# Side-chain replacements in a minibinder against an L7Ae-family protein

The starting design was an 88-residue minibinder, modelled with its second and fourth helices lying against a ribosomal L7Ae/L30e/S12e/Gadd45 family protein from Bacillota.

Target sequence: MNDSLLPSIGLARKAGKLILGFDAVSTACKNGTAALVLLSEDLSPKSRKEIVRIAQQYEIRWFDAPFQMGDIDRLLHKRAGILAVSDEGFVRMFLKHLPAHEKEDQTI

Starting design: SLSPEETAARIRETSPDQEAAAAAFLARFINELEDAPEEERERKEREIERGLEKLLGRADPSAARFIAEDAGEFGLSELARRFYRRAQ

Predicted complex (target, then binder):
């Protein structure tokens, strides 16, 4: 499970299609460049609620994903719990490894 | 429905460097490779290899090494091995 997702994240970074961190991902949601948002398992509930609200407001797909912020730190040398991809090729690649869900109804 | 070679040319035009272009190219074709029947996988790997070679243009040992590392992460052992050799 994690074996395919983490390499895909690394490939997105090398391709220049990975967006990292709350501020950058929020901006990408607002200006329409984010195609998919991924949230780490250990993201704080406060941060998760805020980024999900933004993704929902701007109609950007988002998923909880099976990775930890520490995995991103080891992979990319930057600790992040909120990621986005800006390219549909990576969206398709990630979706193969993610459970589908449309909306986080229970958080609001 | 562009061939891998045609896709490589378009990606090269829109990417900041060869590493970024190779990463974008692999991302577009890995899904097709994973979905392919077992008997077609070797042929599809060779098509991907040809596309990557056209994307590189001139042989660049460091770009070939990056491609080999990425292919290895996705279990494309034969592709990885060929590009490690090219990186020498």
């Amino acid at each position: 499970m994690n074996d395919s997702l983490l390499p895909s994240i690394g490939l997105a970074r090398k391709a220049g299609k990975l967006i990292l961190g709350f501020d950058a991902v929020s901006t990408a949601c607002k200006n329409g460049t984010a195609a998919l948002v991924l949230l780490s398992e250990d993201l704080s509930p406060k941060s998760r609620k805020e980024i999900v609200r933004i993704a929902q407001q701007y109609e950007i797909r988002w998923f909880d994903a099976p990775f930890q912020m520490g995995d991103i730190d080891r992979l990319l040398h930057k600790r992040a719990g909120i990621l986005a991809v800006s390219d549909e090729g990576f969206v398709r690649m990630f979706l193969k490894h993610l459970p589908a869900h449309e909306k986080e109804d229970q958080t609001i | 429905s562009l061939s891998p070679e045609e896709t490589a040319a378009r990606i090269r035009e829109t990417s900041p460097d060869q590493e970024a272009a190779a990463a974008a190219f692999l991302a577009r074709f890995i899904n097709e490779l994973e979905d392919a029947p077992e008997e077609e996988r070797e042929r599809k790997e060779r098509e991907i290899e040809r596309g990557l070679e056209k994307l590189l243009g001139r042989a660049d040992p460091s770009a070939a090494r990056f491609i080999a590392e990425d292919a290895g992460e996705f279990g494309l052992s034969e592709l990885a091995r060929r590009f490690y050799r090219r990186a020498q």

On binder helix 2, E19, A20 and A23 covered the target's L11, K14 and A15, while A27 and I30 met the target's F90 and M93. Further along, binder N31, E34 and D35 made polar contacts with target K96. On helix 4, D70 formed a salt bridge with target K14, E73 rested on target P7, and F74 lay against target P7, S8, L11 and M93.

All structures and binding changes were predicted computationally, and none was confirmed by measurement.

## Trial 1: E19Y, A23M and R28S

The binder was changed by E19Y, A23M and R28S, and predicted binding was impaired. The variant could not be placed reliably on the target. Larger side chains at 19 and 23 may have crowded the area around target K14, whereas binder R28 had made no lasting contact. The starting design was kept.

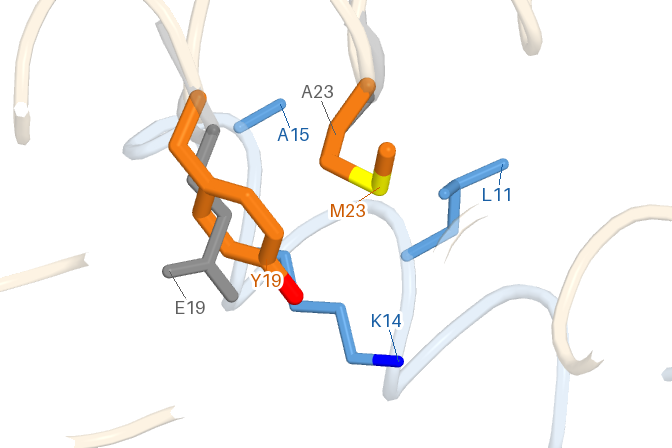
A23M and E19Y near target L11, K14 and A15, with old side chains in gray, new ones in orange and target residues in blue. Dashes in these pictures mark polar contacts in a single prediction; the text goes by what most predictions agree on, which may be fewer bonds.

## Trial 2: A20T, D70Y and E73W

Under A20T, D70Y and E73W, predicted affinity moved upward. Binder T20 added a hydrogen bond to the backbone of target K14. Y70 gave up the aspartate's salt bridge but covered target P7, G10 and L11, and W73 stayed on target P7. Elsewhere, binder F66 gained target L11 and K14, and N31 added a hydrogen bond to target K96, while F74 lost target S8 and M93. Aromatic rings plausibly suited this largely nonpolar patch, although no single replacement could be credited. All three were carried forward.

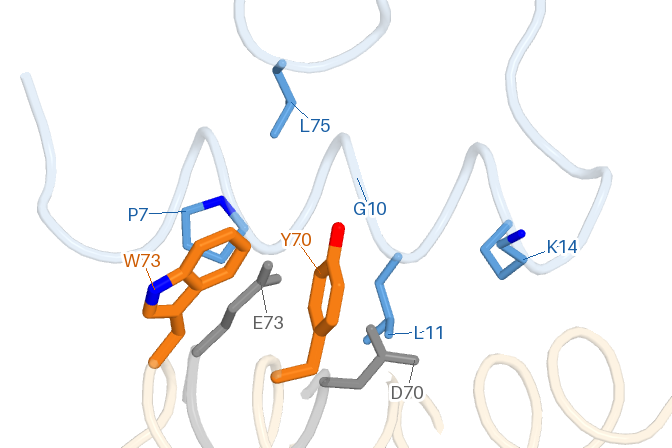
D70Y and E73W with target P7, G10, L11, K14 and L75.

## Trial 3: A27K

Variant A27K was predicted to be a severely compromised binder. The alanine had touched target F90, and with lysine no dependable binding mode emerged. In this sequence, a long charged chain may have been hard to accommodate beside the ring. A27 was kept.

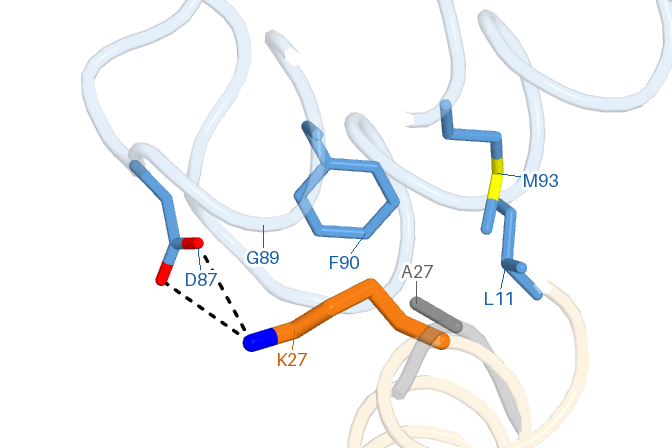
A27K with target L11, D87, G89, F90 and M93.

## Trial 4: A27L, E34Q and F74Y

Introducing A27L, E34Q and F74Y weakened computed binding. Binder L27 reached target L11, A12, F90 and M93, and Y74 hydrogen-bonded to target S8. However, Q34 lost the salt bridge to target K96 and the hydrogen bond to H97, and binder N31 lost its bonds to target G89 and K96. The polar losses may have outweighed the gains, and the set was dropped.

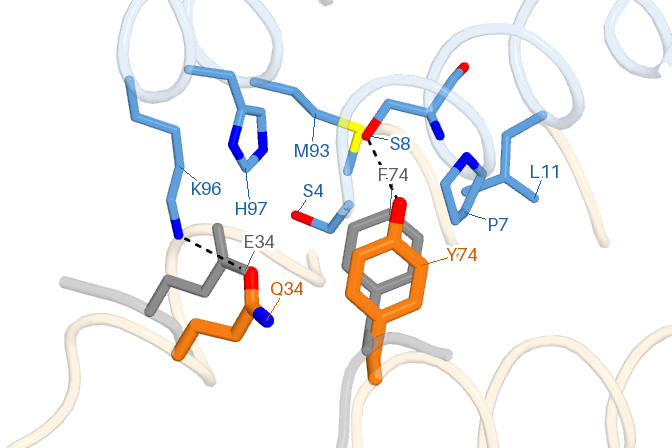
F74Y and E34Q with target residues including P7, S8, L11, K96 and H97.

## Trial 5: E19P, E34S and W73Y

Under E19P, E34S and W73Y, expected affinity fell sharply, and the binder's placement became uncertain. The replacements removed the glutamates paired with target K14 and K96 and shrank the ring on target P7. Any of these could have contributed, and none was retained.

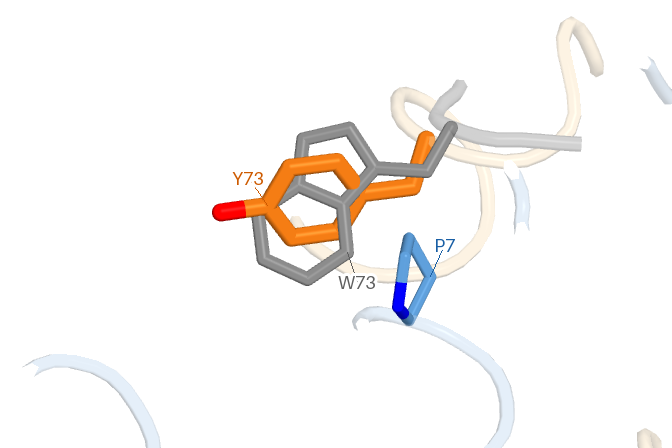
W73Y beside target P7.

## Trial 6: A24I

Variant A24I was modelled as an improved binder. Alanine had only grazed target A15, whereas isoleucine sat against it, and binder F74 regained target S8 and M93. The larger nonpolar side chain may have filled a gap and helped seat both helices. This became the best design so far.

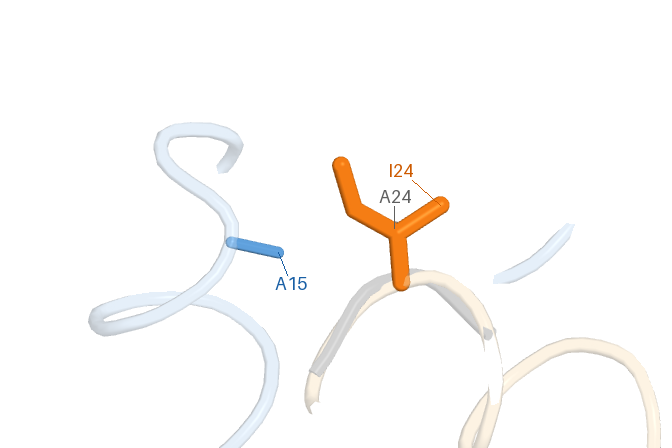
A24I beside target A15.

## Trial 7: E19P

The binder was changed by E19P, and a large predicted impairment followed. Proline lost the salt bridge to target K14 and scarcely reached that residue. Binder L26 also left target L11, and F74 left target S8 and M93. Both the missing charge and proline's constraint on the helix backbone could have mattered. E19 was kept.

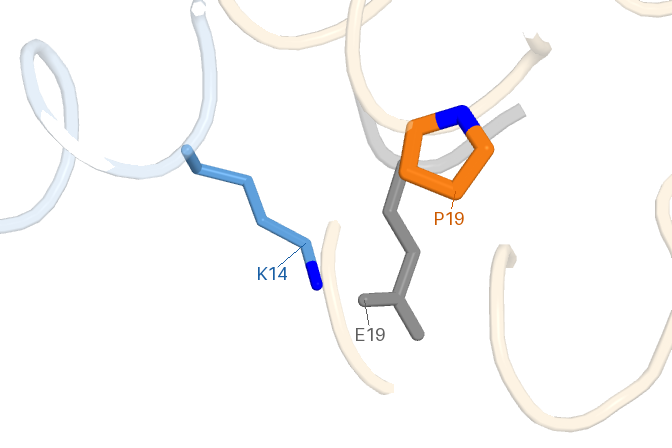
E19P beside target K14.

## Trial 8: A23S, E34R and Y70N

With A23S, E34R and Y70N, computed affinity dropped steeply, and no reliable complex was obtained. S23 brought a hydroxyl toward target A15, R34 reversed a charge near target K96 and H97, and N70 removed the ring over target P7, G10 and L11. Each was a plausible liability, and the set was discarded.

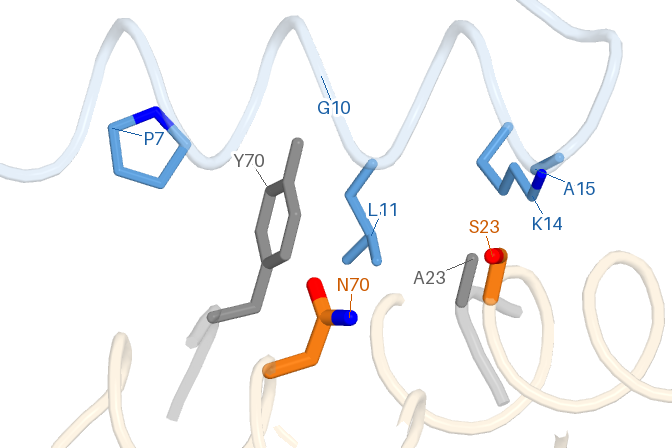
A23S and Y70N with target P7, G10, L11, K14 and A15.

## Trial 9: F74D

Variant F74D behaved in the prediction as a much poorer binder, with no settled position on the target. The phenylalanine had spanned target S4, P7, S8, L11, M93 and H97. A short carboxylate probably could neither fill that space nor shed its water cheaply beside leucine and methionine. F74 stayed.

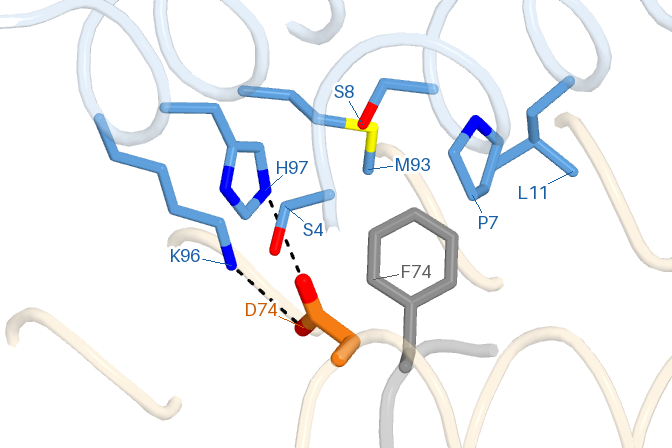
F74D with target residues including S4, P7, S8, L11 and M93.

## Trial 10: I30L

The replacement I30L greatly impaired predicted binding. Leucine still touched target M93, but binder N31 lost a hydrogen bond to target K96, and F74 lost target S4 and S8. Since the two side chains are isomers, the result pointed to shape: moving the branch may have shifted neighbouring contacts. I30 was retained.

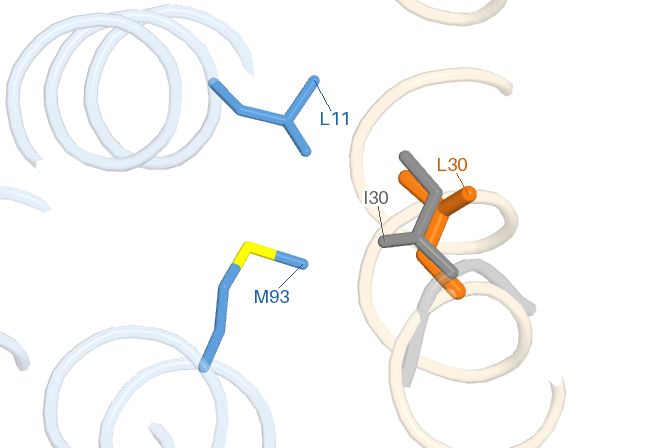
I30L with target L11 and M93.

## Trial 11: A23R

Under A23R, modelled affinity moved far downward. The alanine had fitted closely against target K14 and A15, and the variant found no trustworthy placement. Arginine was probably too large, and it also brought a positive charge toward the target's lysine. It was not adopted.

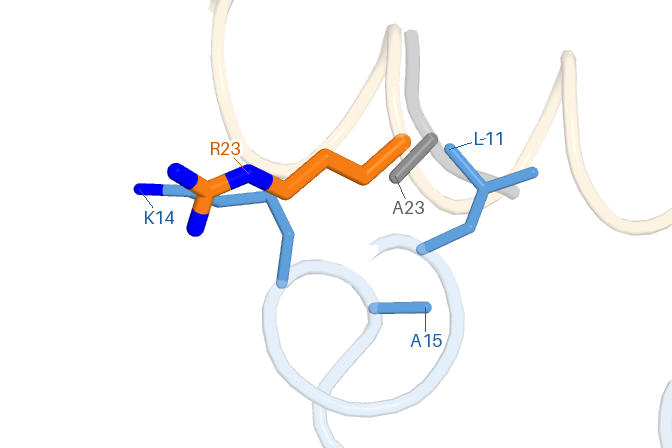
A23R laid onto the earlier design's pose, with target L11, K14 and A15.

## Trial 12: A27K

Variant A27K, now made in the design carrying I24, was predicted to be an improved binder. Lysine kept the alanine's contacts with target F90 and M93, added G89 and formed a salt bridge with target D87. Binder W73 also reached target L75.

Only A24I distinguished this variant from the one that fared so poorly in trial 3. Perhaps I24 seated the helix so that the lysine's hydrocarbon stem could cross the nonpolar patch while its charged tip found a partner. K27 was carried forward.

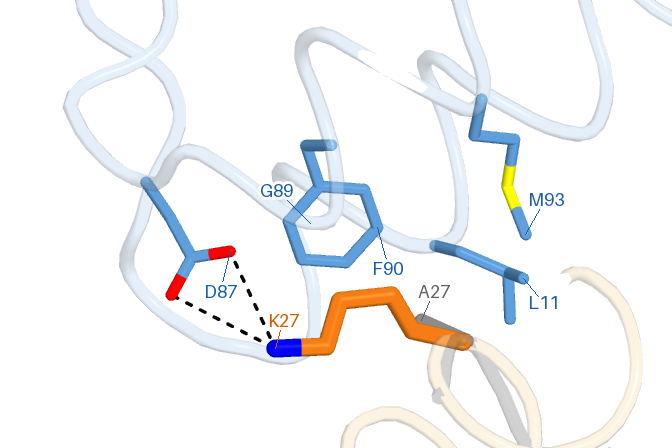
A27K with target L11, D87, G89, F90 and M93.

## Trial 13: Q18S

The binder was changed by Q18S, and computed binding was enhanced. Neither side chain at this helix 2 position touched the target consistently, so the contacts did not explain the gain. S18 joined the best design so far.

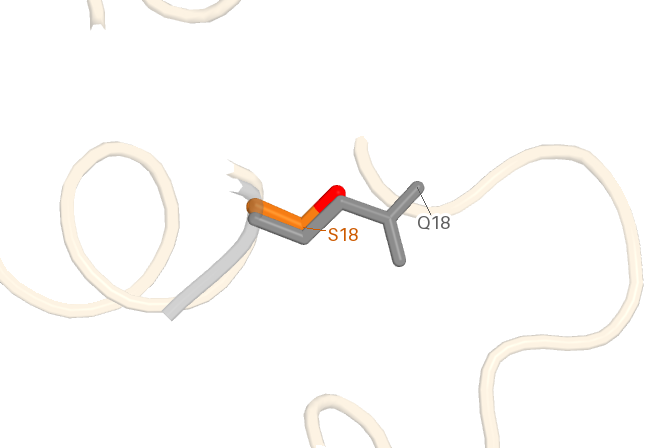
Q18S, with no target residue close enough to be drawn.

## Trial 14: E19W

Under E19W, predicted affinity fell a long way, and the bound arrangement became doubtful. Tryptophan could not reproduce the salt bridge to target K14. Together with the proline result, this suggested that the negative charge mattered here. E19 stayed.

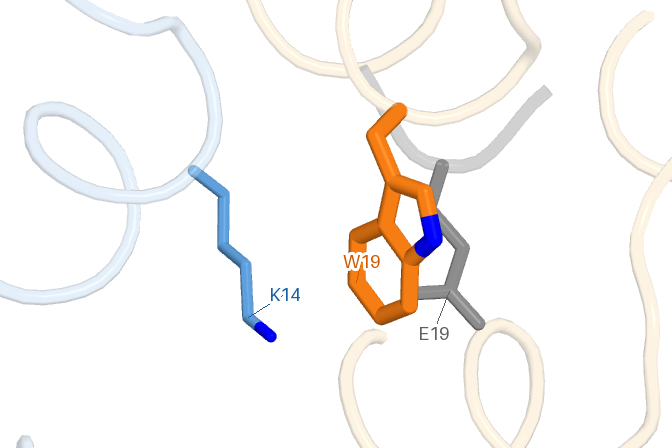
E19W beside target K14.

## Trial 15: L26F

Variant L26F was modelled as a much weaker binder. The ring still met target L11, as leucine had, but binder F74 lost target S8 and M93. Extra bulk on helix 2 may have pushed that helix 4 side chain out of place. L26 was kept.

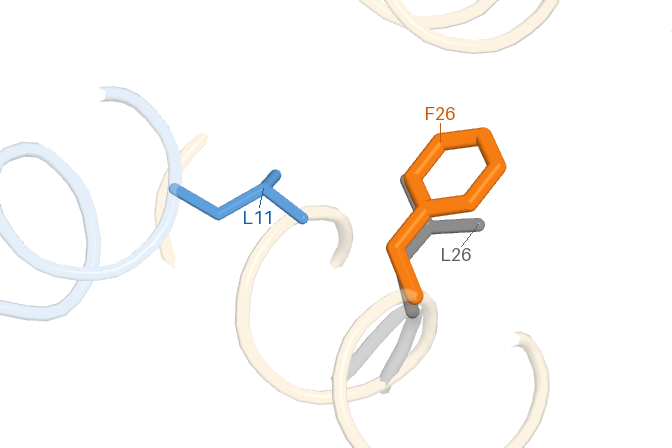
L26F beside target L11.

## Trial 16: A23I, W73F and F74D

Introducing A23I, W73F and F74D severely impaired expected binding and left the complex poorly defined. F74D had already been damaging alone and may have been enough here. Added bulk near target A15 and a smaller ring at target P7 and L75 could not be judged separately. The set was dropped.

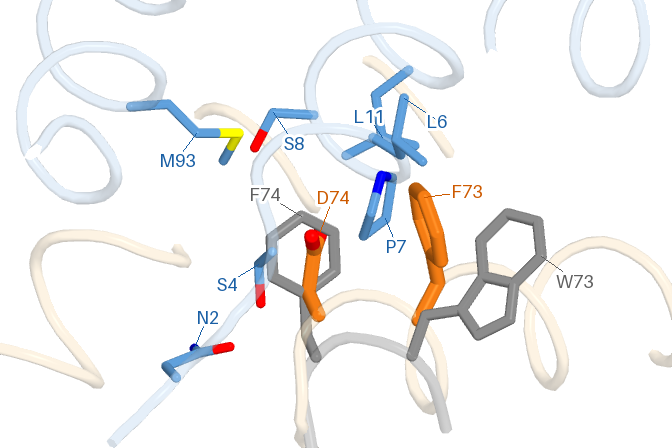
F74D and W73F laid onto the earlier design's pose, with target residues including P7, S8, L11 and M93.

## Trial 17: L26V, E34W and W73V

With L26V, E34W and W73V, computed affinity moved sharply downward, and no credible placement remained. The valines shortened side chains that had reached target L11, P7 and L75, while tryptophan replaced a glutamate only brushing target K96 and H97. Lost nonpolar coverage was one possible cause. None was kept.

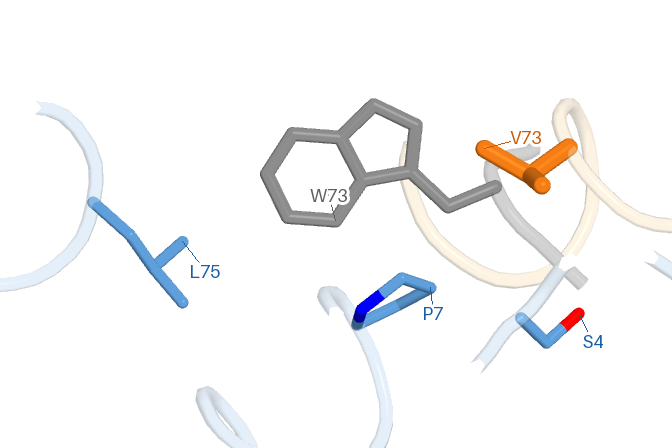
W73V laid onto the earlier design's pose, with target S4, P7 and L75.

## Trial 18: I24E, E34L and D35N

The variant with I24E, E34L and D35N was predicted to bind far less well, and its orientation was unresolved. N35 lacked the charge that had paired with target R92 and K96, and E24 removed the isoleucine that had apparently made binder K27 useful. Either might have mattered more than the loss of the lightly engaged E34. The best design so far was unchanged.

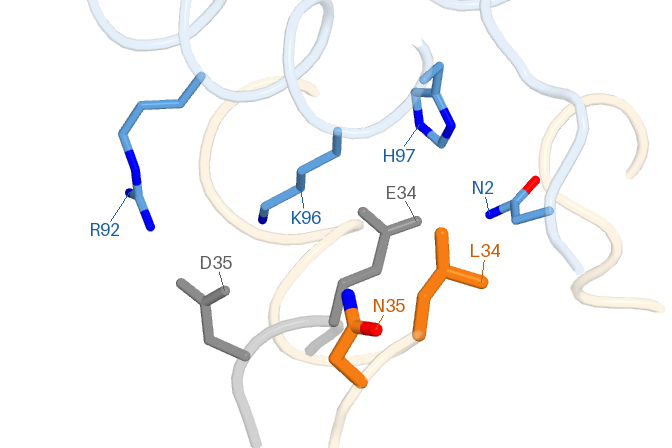
D35N and E34L laid onto the earlier design's pose, with target N2, R92, K96 and H97.

## Trial 19: A23S

The binder was changed by A23S, and a large loss of predicted binding followed. Alanine had nestled among target L11, K14 and A15, whereas the serine variant could not be positioned with confidence. Serine is only a little larger, so the cost may have come from burying an unpartnered hydroxyl. A23 was retained.

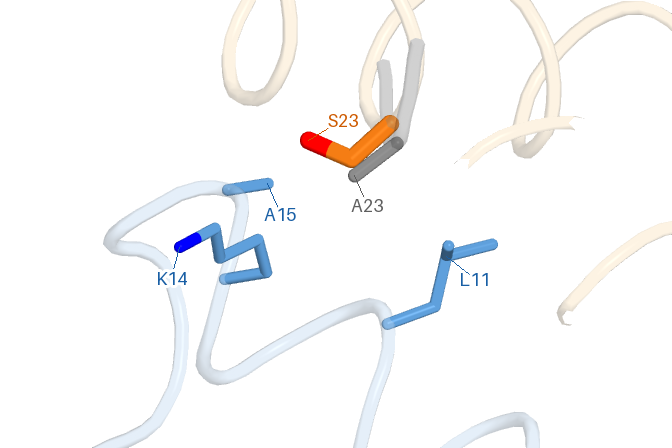
A23S with target L11, K14 and A15.

## The final design

The overall best design came from trial 13 and carried Q18S, A20T, A24I, A27K, D70Y and E73W. It was predicted to bind far better than the start, with a confidently modelled interface.

Final sequence: SLSPEETAARIRETSPDSETAAAIFLKRFINELEDAPEEERERKEREIERGLEKLLGRADPSAARFIAEYAGWFGLSELARRFYRRAQ

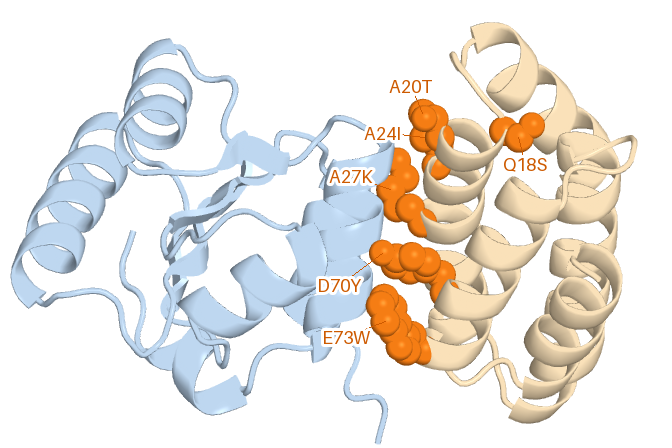
The whole final complex, with the target in pale blue, the binder in pale orange and side chains that differ from the start as orange spheres.

## What this target wants from a binder

The predictions favored a closely fitted nonpolar centre. On binder helix 2, this meant alanine at 23, leucine at 26 against target L11, isoleucine at 30 against target M93, and isoleucine at 24 near target A15. On helix 4, the aromatic F66, Y70, W73 and F74 covered the surface around target P7 and L11, although only F74 was tested alone.

Around that centre, the predictions favored complementary polar groups: binder E19 with target K14, binder N31 with target G89 and K96, binder D35 with target R92 and K96, and, once I24 was present, binder K27 with target D87. They argued against a polar or bulky residue at 23, proline or tryptophan in place of the acid at 19, phenylalanine at 26, aspartate at 74, and even the change in branching from isoleucine to leucine at 30.